# Mutational analysis of a minibinder against 7,8-dihydroneopterin aldolase

The target was 7,8-dihydroneopterin aldolase from Hyphomicrobiales, an enzyme of folate biosynthesis. The site comprised a short helix, the adjoining strand and a long loop near the C-terminus.

Target sequence: MSATDRLVLKDLAIFARHGLFDAEAELGQRFYIDVTVHADLSYAENADEADGTVNWADLVEVTTTAFTERRYKLIEAATAAIAKAVLAHFDRATHVRVEVRKPSAPIEALFAYTSVIIERDRA

Starting binder, 65 residues: GLSIEEIFLRNLFREALRVYFGLGAPPRAGEISEEDIEELFRRLSKYVSPEHLEIMRRLYEEMRR

Modelled complex:
Amino acid sequence: MSATDRLVLKDLAIFARHGLFDAEAELGQRFYIDVTVHADLSYAENADEADGTVNWADLVEVTTTAFTERRYKLIEAATAAIAKAVLAHFDRATHVRVEVRKPSAPIEALFAYTSVIIERDRA
Amino acid sequence: GLSIEEIFLRNLFREALRVYFGLGAPPRAGEISEEDIEELFRRLSKYVSPEHLEIMRRLYEEMRR
Repeated sequence: MSATDRLVLKDLAIFARHGLFDAEAELGQRFYIDVTVHADLSYAENADEADGTVNWADLVEVTTTAFTERRYKLIEAATAAIAKAVLAHFDRATHVRVEVRKPSAPIEALFAYTSVIIERDRA
Repeated sequence: GLSIEEIFLRNLFREALRVYFGLGAPPRAGEISEEDIEELFRRLSKYVSPEHLEIMRRLYEEMRR
């Protein structure tokens, strides 16, 4: 059994109007979100029951709701909101890592994306 | 130079190109045929104002230089 077991939601695409600039609020853009949840999965391994793990459908819903429930000027705040919501929803989670990628950031340069990564332990 | 809105529209268009054509990274000049570009503009016209489309078209032409 490993205290470092994790479940991964990768590349969840969500449209939202986050950002500092009026054009971002008016037009919106697509963001991509990775969520990694650290939890002890030993119970689920042994019992083979959905109650013993982190439900991916719930993780998608919690992530989407936290990201879209309000508009944030800074994606740092939106990313932190996801991390908080995930830990609040999943009692089994001991640590969460959230990355929000912003490929359309209004910066005059050529890049694939900018992103914010936030990690939180259960307090 | 470009306004923040123009920069944002350029970057929205680059992401639209990547997604629509299934690319792993923003497309380089010449990677997408003129026919395919015009098809993307036709599709975007359903969601983007004519004013913003004109800006996107101008910025696409500049990107090819």

The binder initially engaged the site mainly through its first helix, with Phe8 and Leu12 lying between the target's helix and loop. All structures were computed, and every effect reported rests on a model's assessment of the interface, not on measurement. Each design was made from, and compared with, the best binder so far, termed the reference.

## 1. Positions 5, 7 and 18

Should tyrosine be put in place of Glu5, serine in place of Ile7 and tyrosine in place of Arg18, recognition of the target was predicted to deteriorate sharply. On the target, Glu5 had rested against Ala23, Ile7 had covered Pro106, Ile107 and Glu108, and Arg18 had hydrogen-bonded to Tyr32. The variant could not be placed reliably. Losing nonpolar bulk at position 7 was a plausible cause, though not an isolated one.

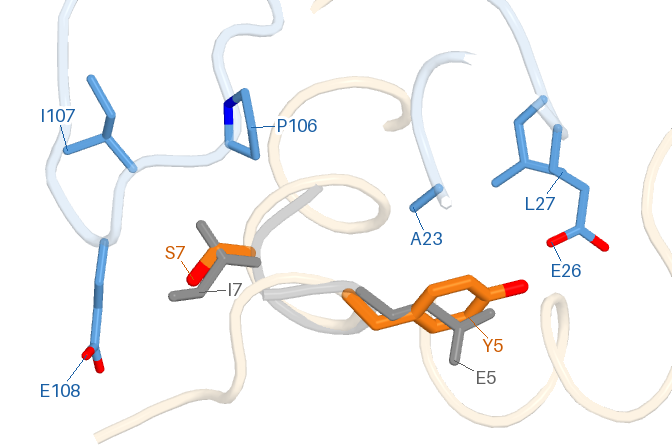
Serine in place of Ile7 and tyrosine in place of Glu5 near target Ala23 and Pro106, with old side chains gray, new ones orange and target residues blue. These views use one predicted model apiece and draw its polar contacts as dashes; the text goes by what most predictions agree on, which may be fewer bonds.

## 2. Positions 8 and 14

With asparagine in place of Phe8 and methionine in place of Arg14, predicted binding strength was far lower than for the reference. The Phe8 ring had spanned target Ala23, Glu24, Leu27, Gln29, Ser104 and Pro106, whereas Arg14 only grazed target Leu110 and Phe111. No dependable complex emerged, but a small polar amide probably could not fill the ring's space.

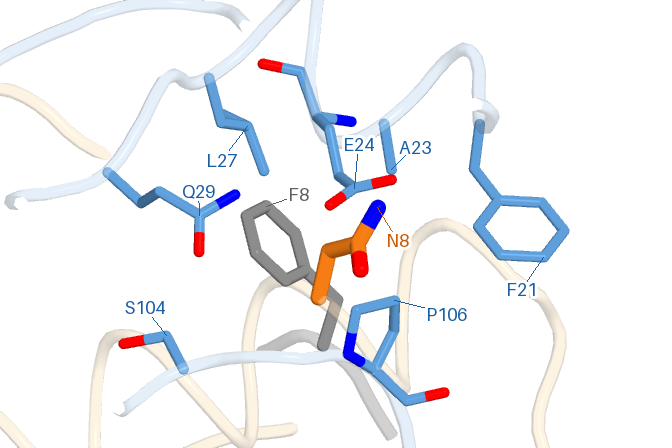
Asparagine in place of Phe8, overlaid on the reference pose, with target Ala23, Leu27 and Pro106.

## 3. Positions 5, 7 and 8

This design had arginine in place of both Glu5 and Ile7, and threonine in place of Phe8. Relative to the reference, its computed affinity was greatly lowered. Its position on the target was uncertain. Ile7 and Phe8 had both lain against target Pro106, and charged or small polar replacements presumably suited that nonpolar ring poorly.

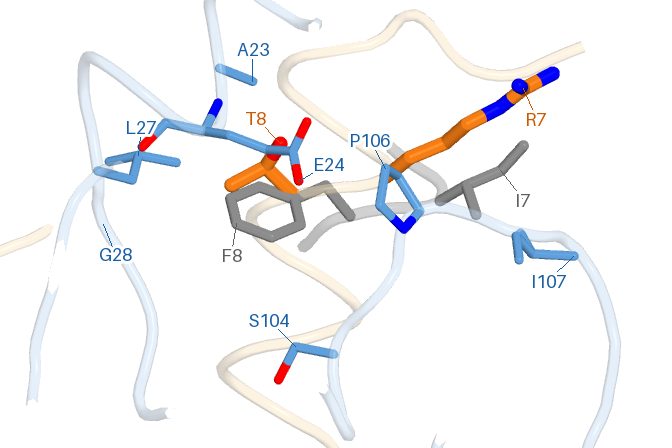
Threonine in place of Phe8 and arginine in place of Ile7, overlaid on the reference pose, with target Leu27, Pro106 and Ile107.

## 4. Positions 12 and 14

In the model, isoleucine in place of Leu12 and alanine in place of Arg14 rendered the binder less sticky toward the target. Leu12 had fitted against target Leu27, Gln29 and Ser104, and the new contacts could not be assigned. Isoleucine branches closer to the backbone and may have fitted less well, although shortening Arg14 could also have contributed.

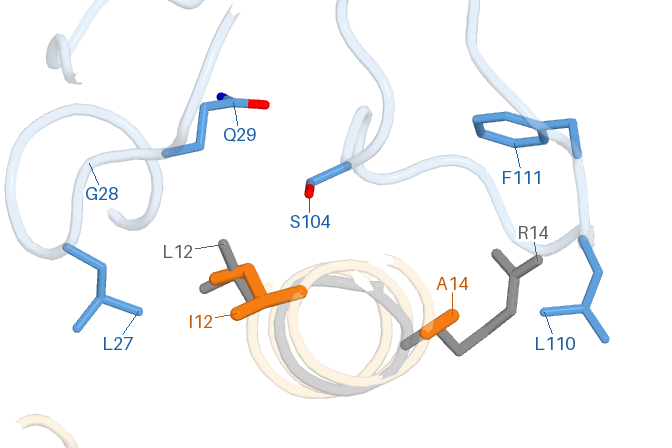
Isoleucine in place of Leu12 and alanine in place of Arg14, with target Leu27, Gln29, Leu110 and Phe111.

## 5. Positions 2, 4 and 12

Should tyrosine stand in place of Leu2, leucine in place of Ile4 and phenylalanine in place of Leu12, recognition was expected to deteriorate. Leu2 had merely brushed target Glu108, while Ile4 had leaned on target Phe21. An aromatic ring may have crowded the space occupied by Leu12, but there was no trustworthy structure to confirm this.

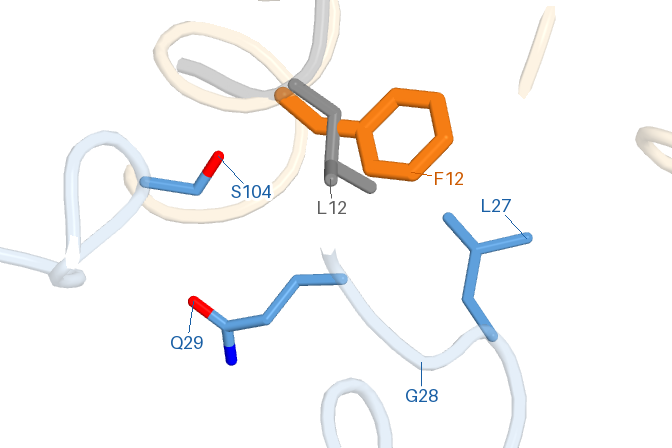
Phenylalanine in place of Leu12, with target Leu27, Gln29 and Ser104.

## 6. Positions 5 and 7

With leucine in place of both Glu5 and Ile7, modelled binding strength seemed about level with the reference. Leu7 preserved the contacts with target Pro106, Ile107 and Glu108, suggesting that another aliphatic residue could serve there. Leu5 removed a like charge near target Glu26 but scarcely reached Ala23. Binder Ile4 also gained contact with target Pro106, and binder Arg10 hydrogen-bonded to the backbone of target Ile107 and Ala109, without net benefit. The starting binder remained the reference.

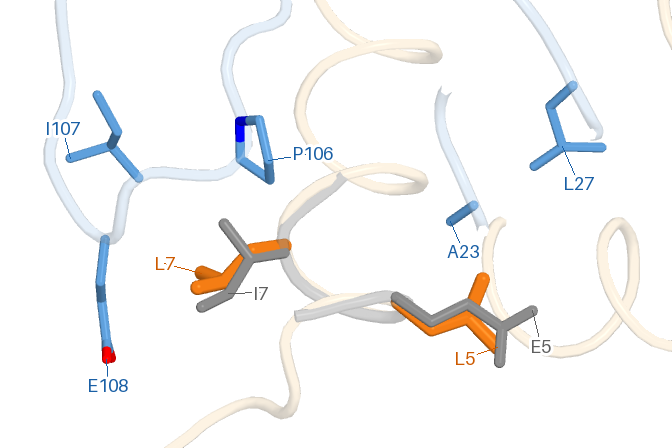
Leucine in place of both Ile7 and Glu5, with target Ala23, Pro106, Ile107 and Glu108.

## 7. Positions 12 and 26

Here serine stood in place of Leu12 and tryptophan in place of Pro26. Predicted affinity was lowered relative to the reference, and the binding geometry was unresolved. Serine probably offered too little surface to target Leu27. Tryptophan might also have disturbed the binder loop, where Pro26 had met target Ala112.

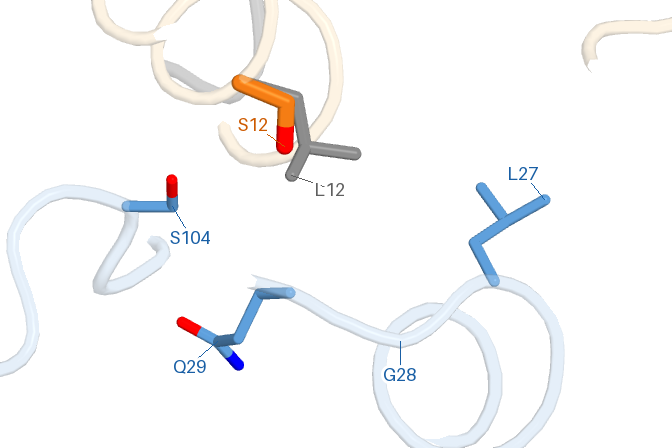
Serine in place of Leu12, with target Leu27, Gln29 and Ser104.

## 8. Positions 8 and 26

Asparagine in place of Phe8 and leucine in place of Pro26 were computed to render the binder far less sticky. No reliable arrangement was found. Asparagine at position 8 had now accompanied a large loss alongside different mutations, which implicated the missing ring more than the change beside target Ala112.

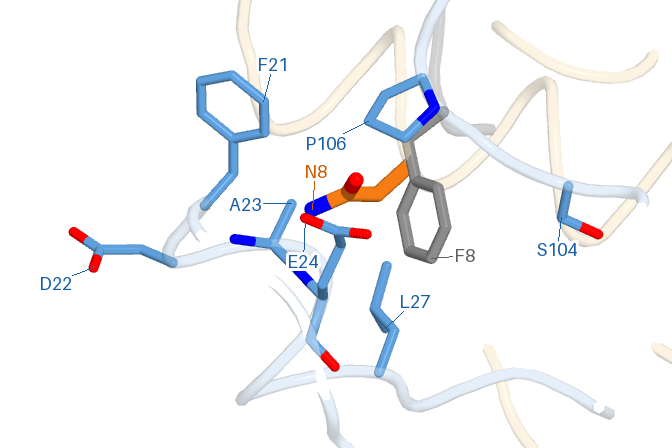
Asparagine in place of Phe8, overlaid on the reference pose, with target Phe21, Ala23, Leu27 and Pro106.

## 9. Positions 19 and 48

Should glutamate be put in place of Val19 and tyrosine in place of Val48, recognition was predicted to improve. Val19, late in the first helix, had hardly reached target Tyr32. The longer, acidic Glu19 hydrogen-bonded to it and lay against target Arg30, forming a salt bridge. Position 48 made no lasting contact before or after, so glutamate was the likelier contributor. The gain came although binder Arg18 lost its bond to target Tyr32 and binder Pro26 left target Ala112. Both mutations entered the new reference.

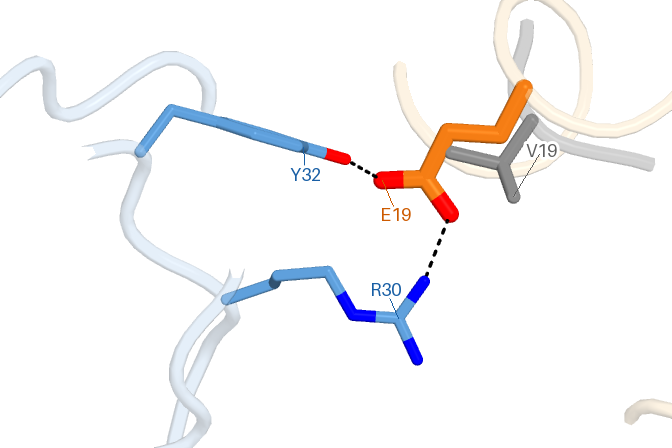
Glutamate in place of Val19, with target Arg30 and Tyr32.

## 10. Positions 5 and 15

With lysine in place of Glu5 and threonine in place of Glu15, computed binding strength was higher than for the reference. Lys5 still rested on target Ala23 and turned a likely repulsion from target Glu26 into a salt bridge. Thr15 gave up glutamate's hydrogen bond to target Tyr32, but stayed against Pro103 and bonded to Ser104, as suits a short hydroxyl-bearing side chain. Either mutation could have produced the gain, and both were carried forward.

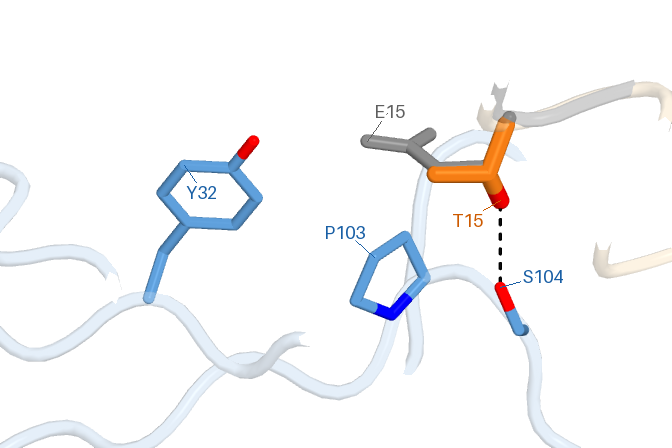
Threonine in place of Glu15, with target Tyr32, Pro103 and Ser104.

## 11. Positions 8, 32 and 47

This design carried leucine in place of Phe8, valine in place of Ile32 and phenylalanine in place of Tyr47. Its modelled affinity was lowered relative to the reference. Leu8 kept most of the ring's partners but fell short of target Gln29. Position 32 stayed off the interface, and Phe47 only skimmed target Arg30. New interactions of binder Arg10, Asn11 and Tyr48 with target Glu108, Ser104 and Leu27, respectively, did not compensate. Hydrophobicity alone thus seemed insufficient at position 8.

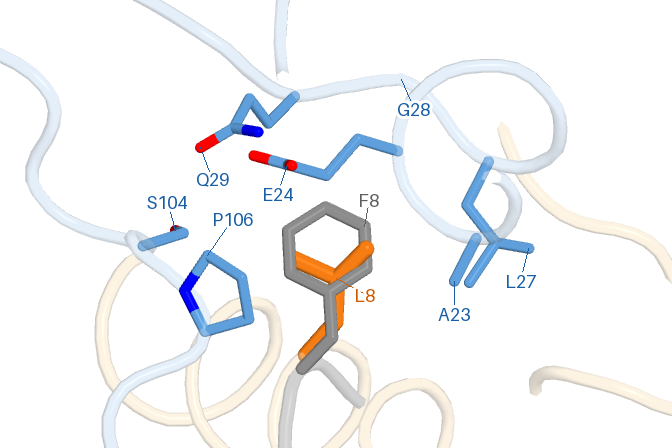
Leucine in place of Phe8, with target Leu27, Gln29 and Pro106.

## 12. Positions 4, 11 and 19

In the prediction, leucine in place of Ile4, threonine in place of Asn11 and lysine in place of Glu19 rendered the binder much less sticky. Leu4 still met target Phe21. Thr11 remained against target Ser104 but lacked the amide that had hydrogen-bonded to the backbone of Ala105 and Ile107. Lys19 lay on target Tyr32 without bonding to it, and the salt bridge to Arg30 vanished. These losses apparently outweighed new salt bridges from binder Arg10 and Arg14 to target Glu108, and a bond from binder Thr15 to the backbone of target Pro103.

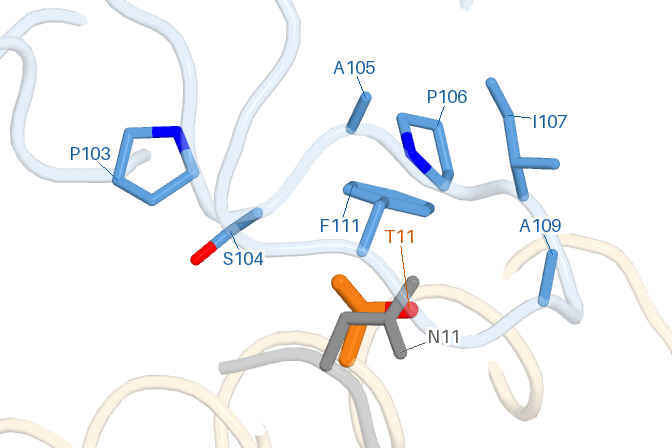
Threonine in place of Asn11, with target Ser104, Ala105 and Ile107.

## 13. Positions 5 and 12

Should isoleucine stand in place of Lys5 and histidine in place of Leu12, recognition was expected to deteriorate. Ile5 forfeited the salt bridge to target Glu26 and made only glancing contact with Ala23 and Leu27. His12 retained leucine's partners and added a hydrogen bond to the backbone of target Gly28. The lost charge pair, the cost of burying a polar ring, or both could have been responsible.

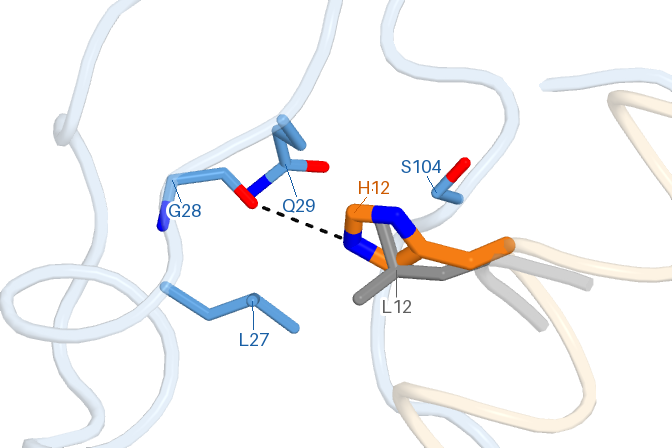
Histidine in place of Leu12, with target Leu27, Gly28, Gln29 and Ser104.

## 14. Positions 4, 5 and 8

With alanine in place of Ile4 and asparagine in place of both Lys5 and Phe8, predicted binding strength was far below that of the reference. No credible complex was obtained. The mutations removed bulk beside target Phe21, the charge facing target Glu26 and the central ring together, probably leaving little to anchor this end of the helix.

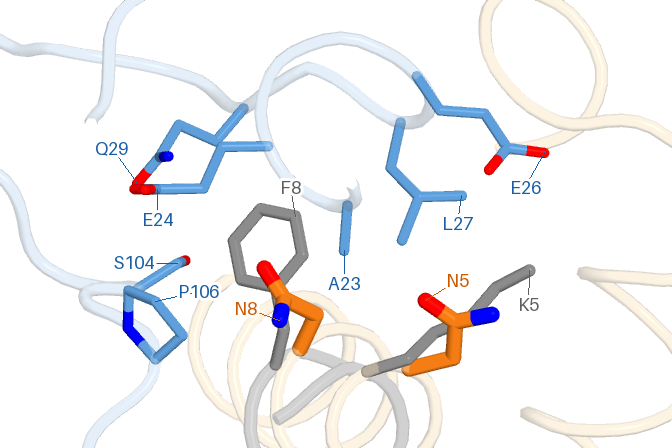
Asparagine in place of both Phe8 and Lys5, with target Ala23, Glu26, Leu27 and Pro106.

## 15. Positions 8, 9 and 12

Here methionine stood in place of Phe8, glutamine in place of Leu9 and phenylalanine in place of Leu12. Computed affinity was greatly lowered, and the binder's placement was doubtful. All the original side chains had gathered around target Leu27, so a nonpolar cluster was probably disrupted. A ring at position 12 did not rescue the design.

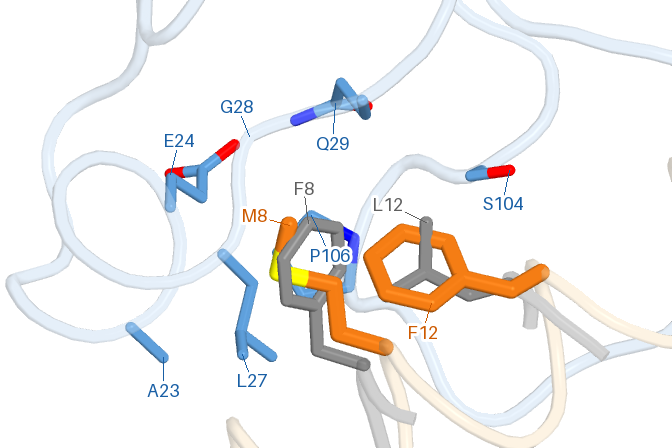
Methionine in place of Phe8 and phenylalanine in place of Leu12, with target Leu27, Gln29 and Ser104.

## 16. Positions 25, 26 and 47

Valine in place of Ala25, asparagine in place of Pro26 and phenylalanine in place of Tyr47 were predicted to render the binder stickier. None of these positions had touched the target consistently in the reference. Val25 now settled on target Phe111 and Ala112, and Asn26 on target Leu110, while Phe47 remained unengaged. Added nonpolar bulk and release from proline's constraint may have let the binder loop cover this hydrophobic stretch. The design became the reference.

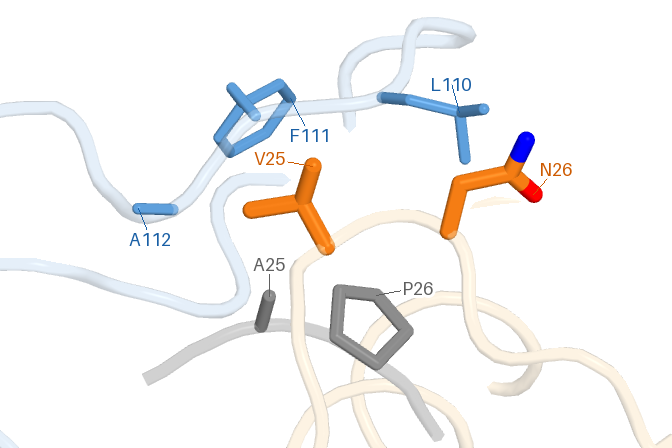
Valine in place of Ala25 and asparagine in place of Pro26, with target Leu110, Phe111 and Ala112.

## 17. Positions 3, 21 and 52

Should the binder carry threonine in place of Ser3, tyrosine in place of its own Phe21 and aspartate in place of His52, recognition was predicted to deteriorate. Positions 3 and 21 made no persistent contact. In the third helix, His52 had brushed target Glu26 and Leu27, and Asp52 brought a negative charge near that glutamate, suggesting repulsion. Binder Leu12 also lost contact with target Leu27, although binder Arg10 gained a salt bridge to target Glu108.

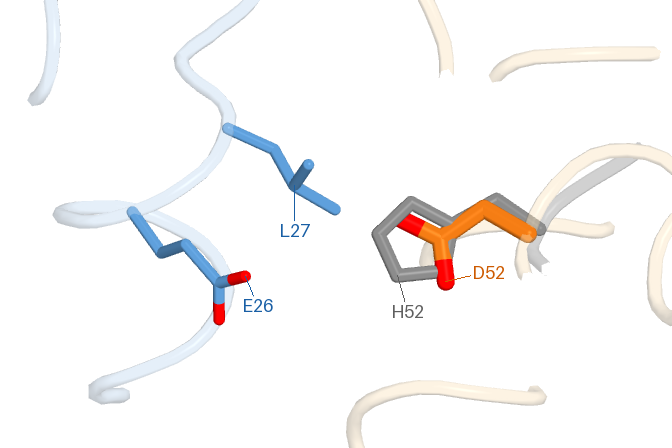
Aspartate in place of His52, with target Glu26 and Leu27.

## 18. Positions 8 and 21

With leucine in place of Phe8 and tyrosine in place of binder Phe21, modelled binding strength was lower than for the reference. Leu8 missed target Gln29 and Pro106, and Tyr21 stayed off the interface. Binder Leu12 parted from target Leu27, while binder His52 met that residue and binder Ile4 reached target Pro106. As in design 11, leucine appeared too small to replace the ring.

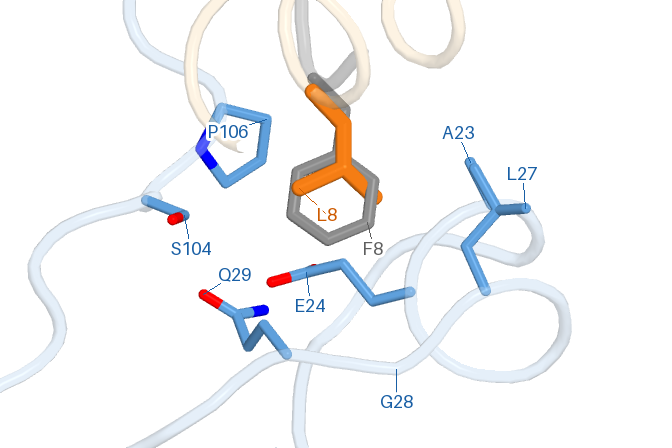
Leucine in place of Phe8, with target Leu27, Gln29, Ser104 and Pro106.

## The best design and the preferences of the site

Design 16 was the best overall, and was predicted to bind far better than the starting binder. It combined Lys5, Thr15, Glu19, Val25, Asn26, Phe47 and Tyr48.

Final sequence: GLSIKEIFLRNLFRTALREYFGLGVNPRAGEISEEDIEELFRRLSKFYSPEHLEIMRRLYEEMRR

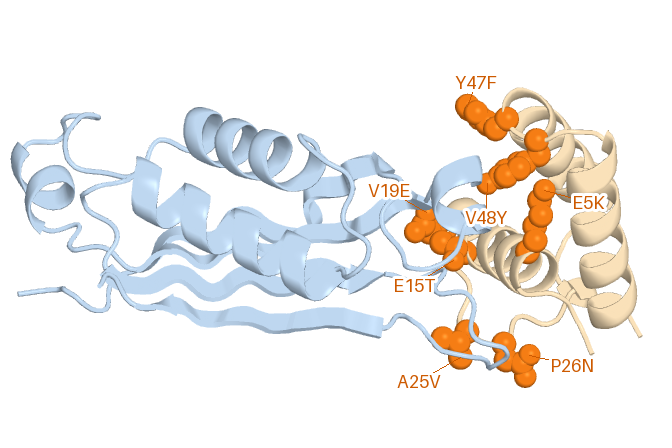
The final complex, with the target pale blue, the binder pale orange and side chains that differ from the start as orange spheres.

The predictions favored a helix with a nonpolar core: phenylalanine at position 8 between the target's helix and loop, leucines at 9 and 12 against target Leu27, and aliphatic residues at 4 and 7 against target Phe21 and Pro106, respectively. Around it, they favored asparagine at 11 and threonine at 15 for hydrogen bonds to the target loop, a positive charge at 5 facing target Glu26, and a negative charge at 19 facing target Arg30 and Tyr32. Valine at 25 and asparagine at 26 extended the interface over target Leu110 to Ala112.

Because mutations always came in groups, these individual preferences remained inferences. With that limit, the predictions argued against replacing Phe8 or Leu12, placing polar or charged residues at 7, removing the amide at 11, and setting like charges opposite target Glu26 or Arg30.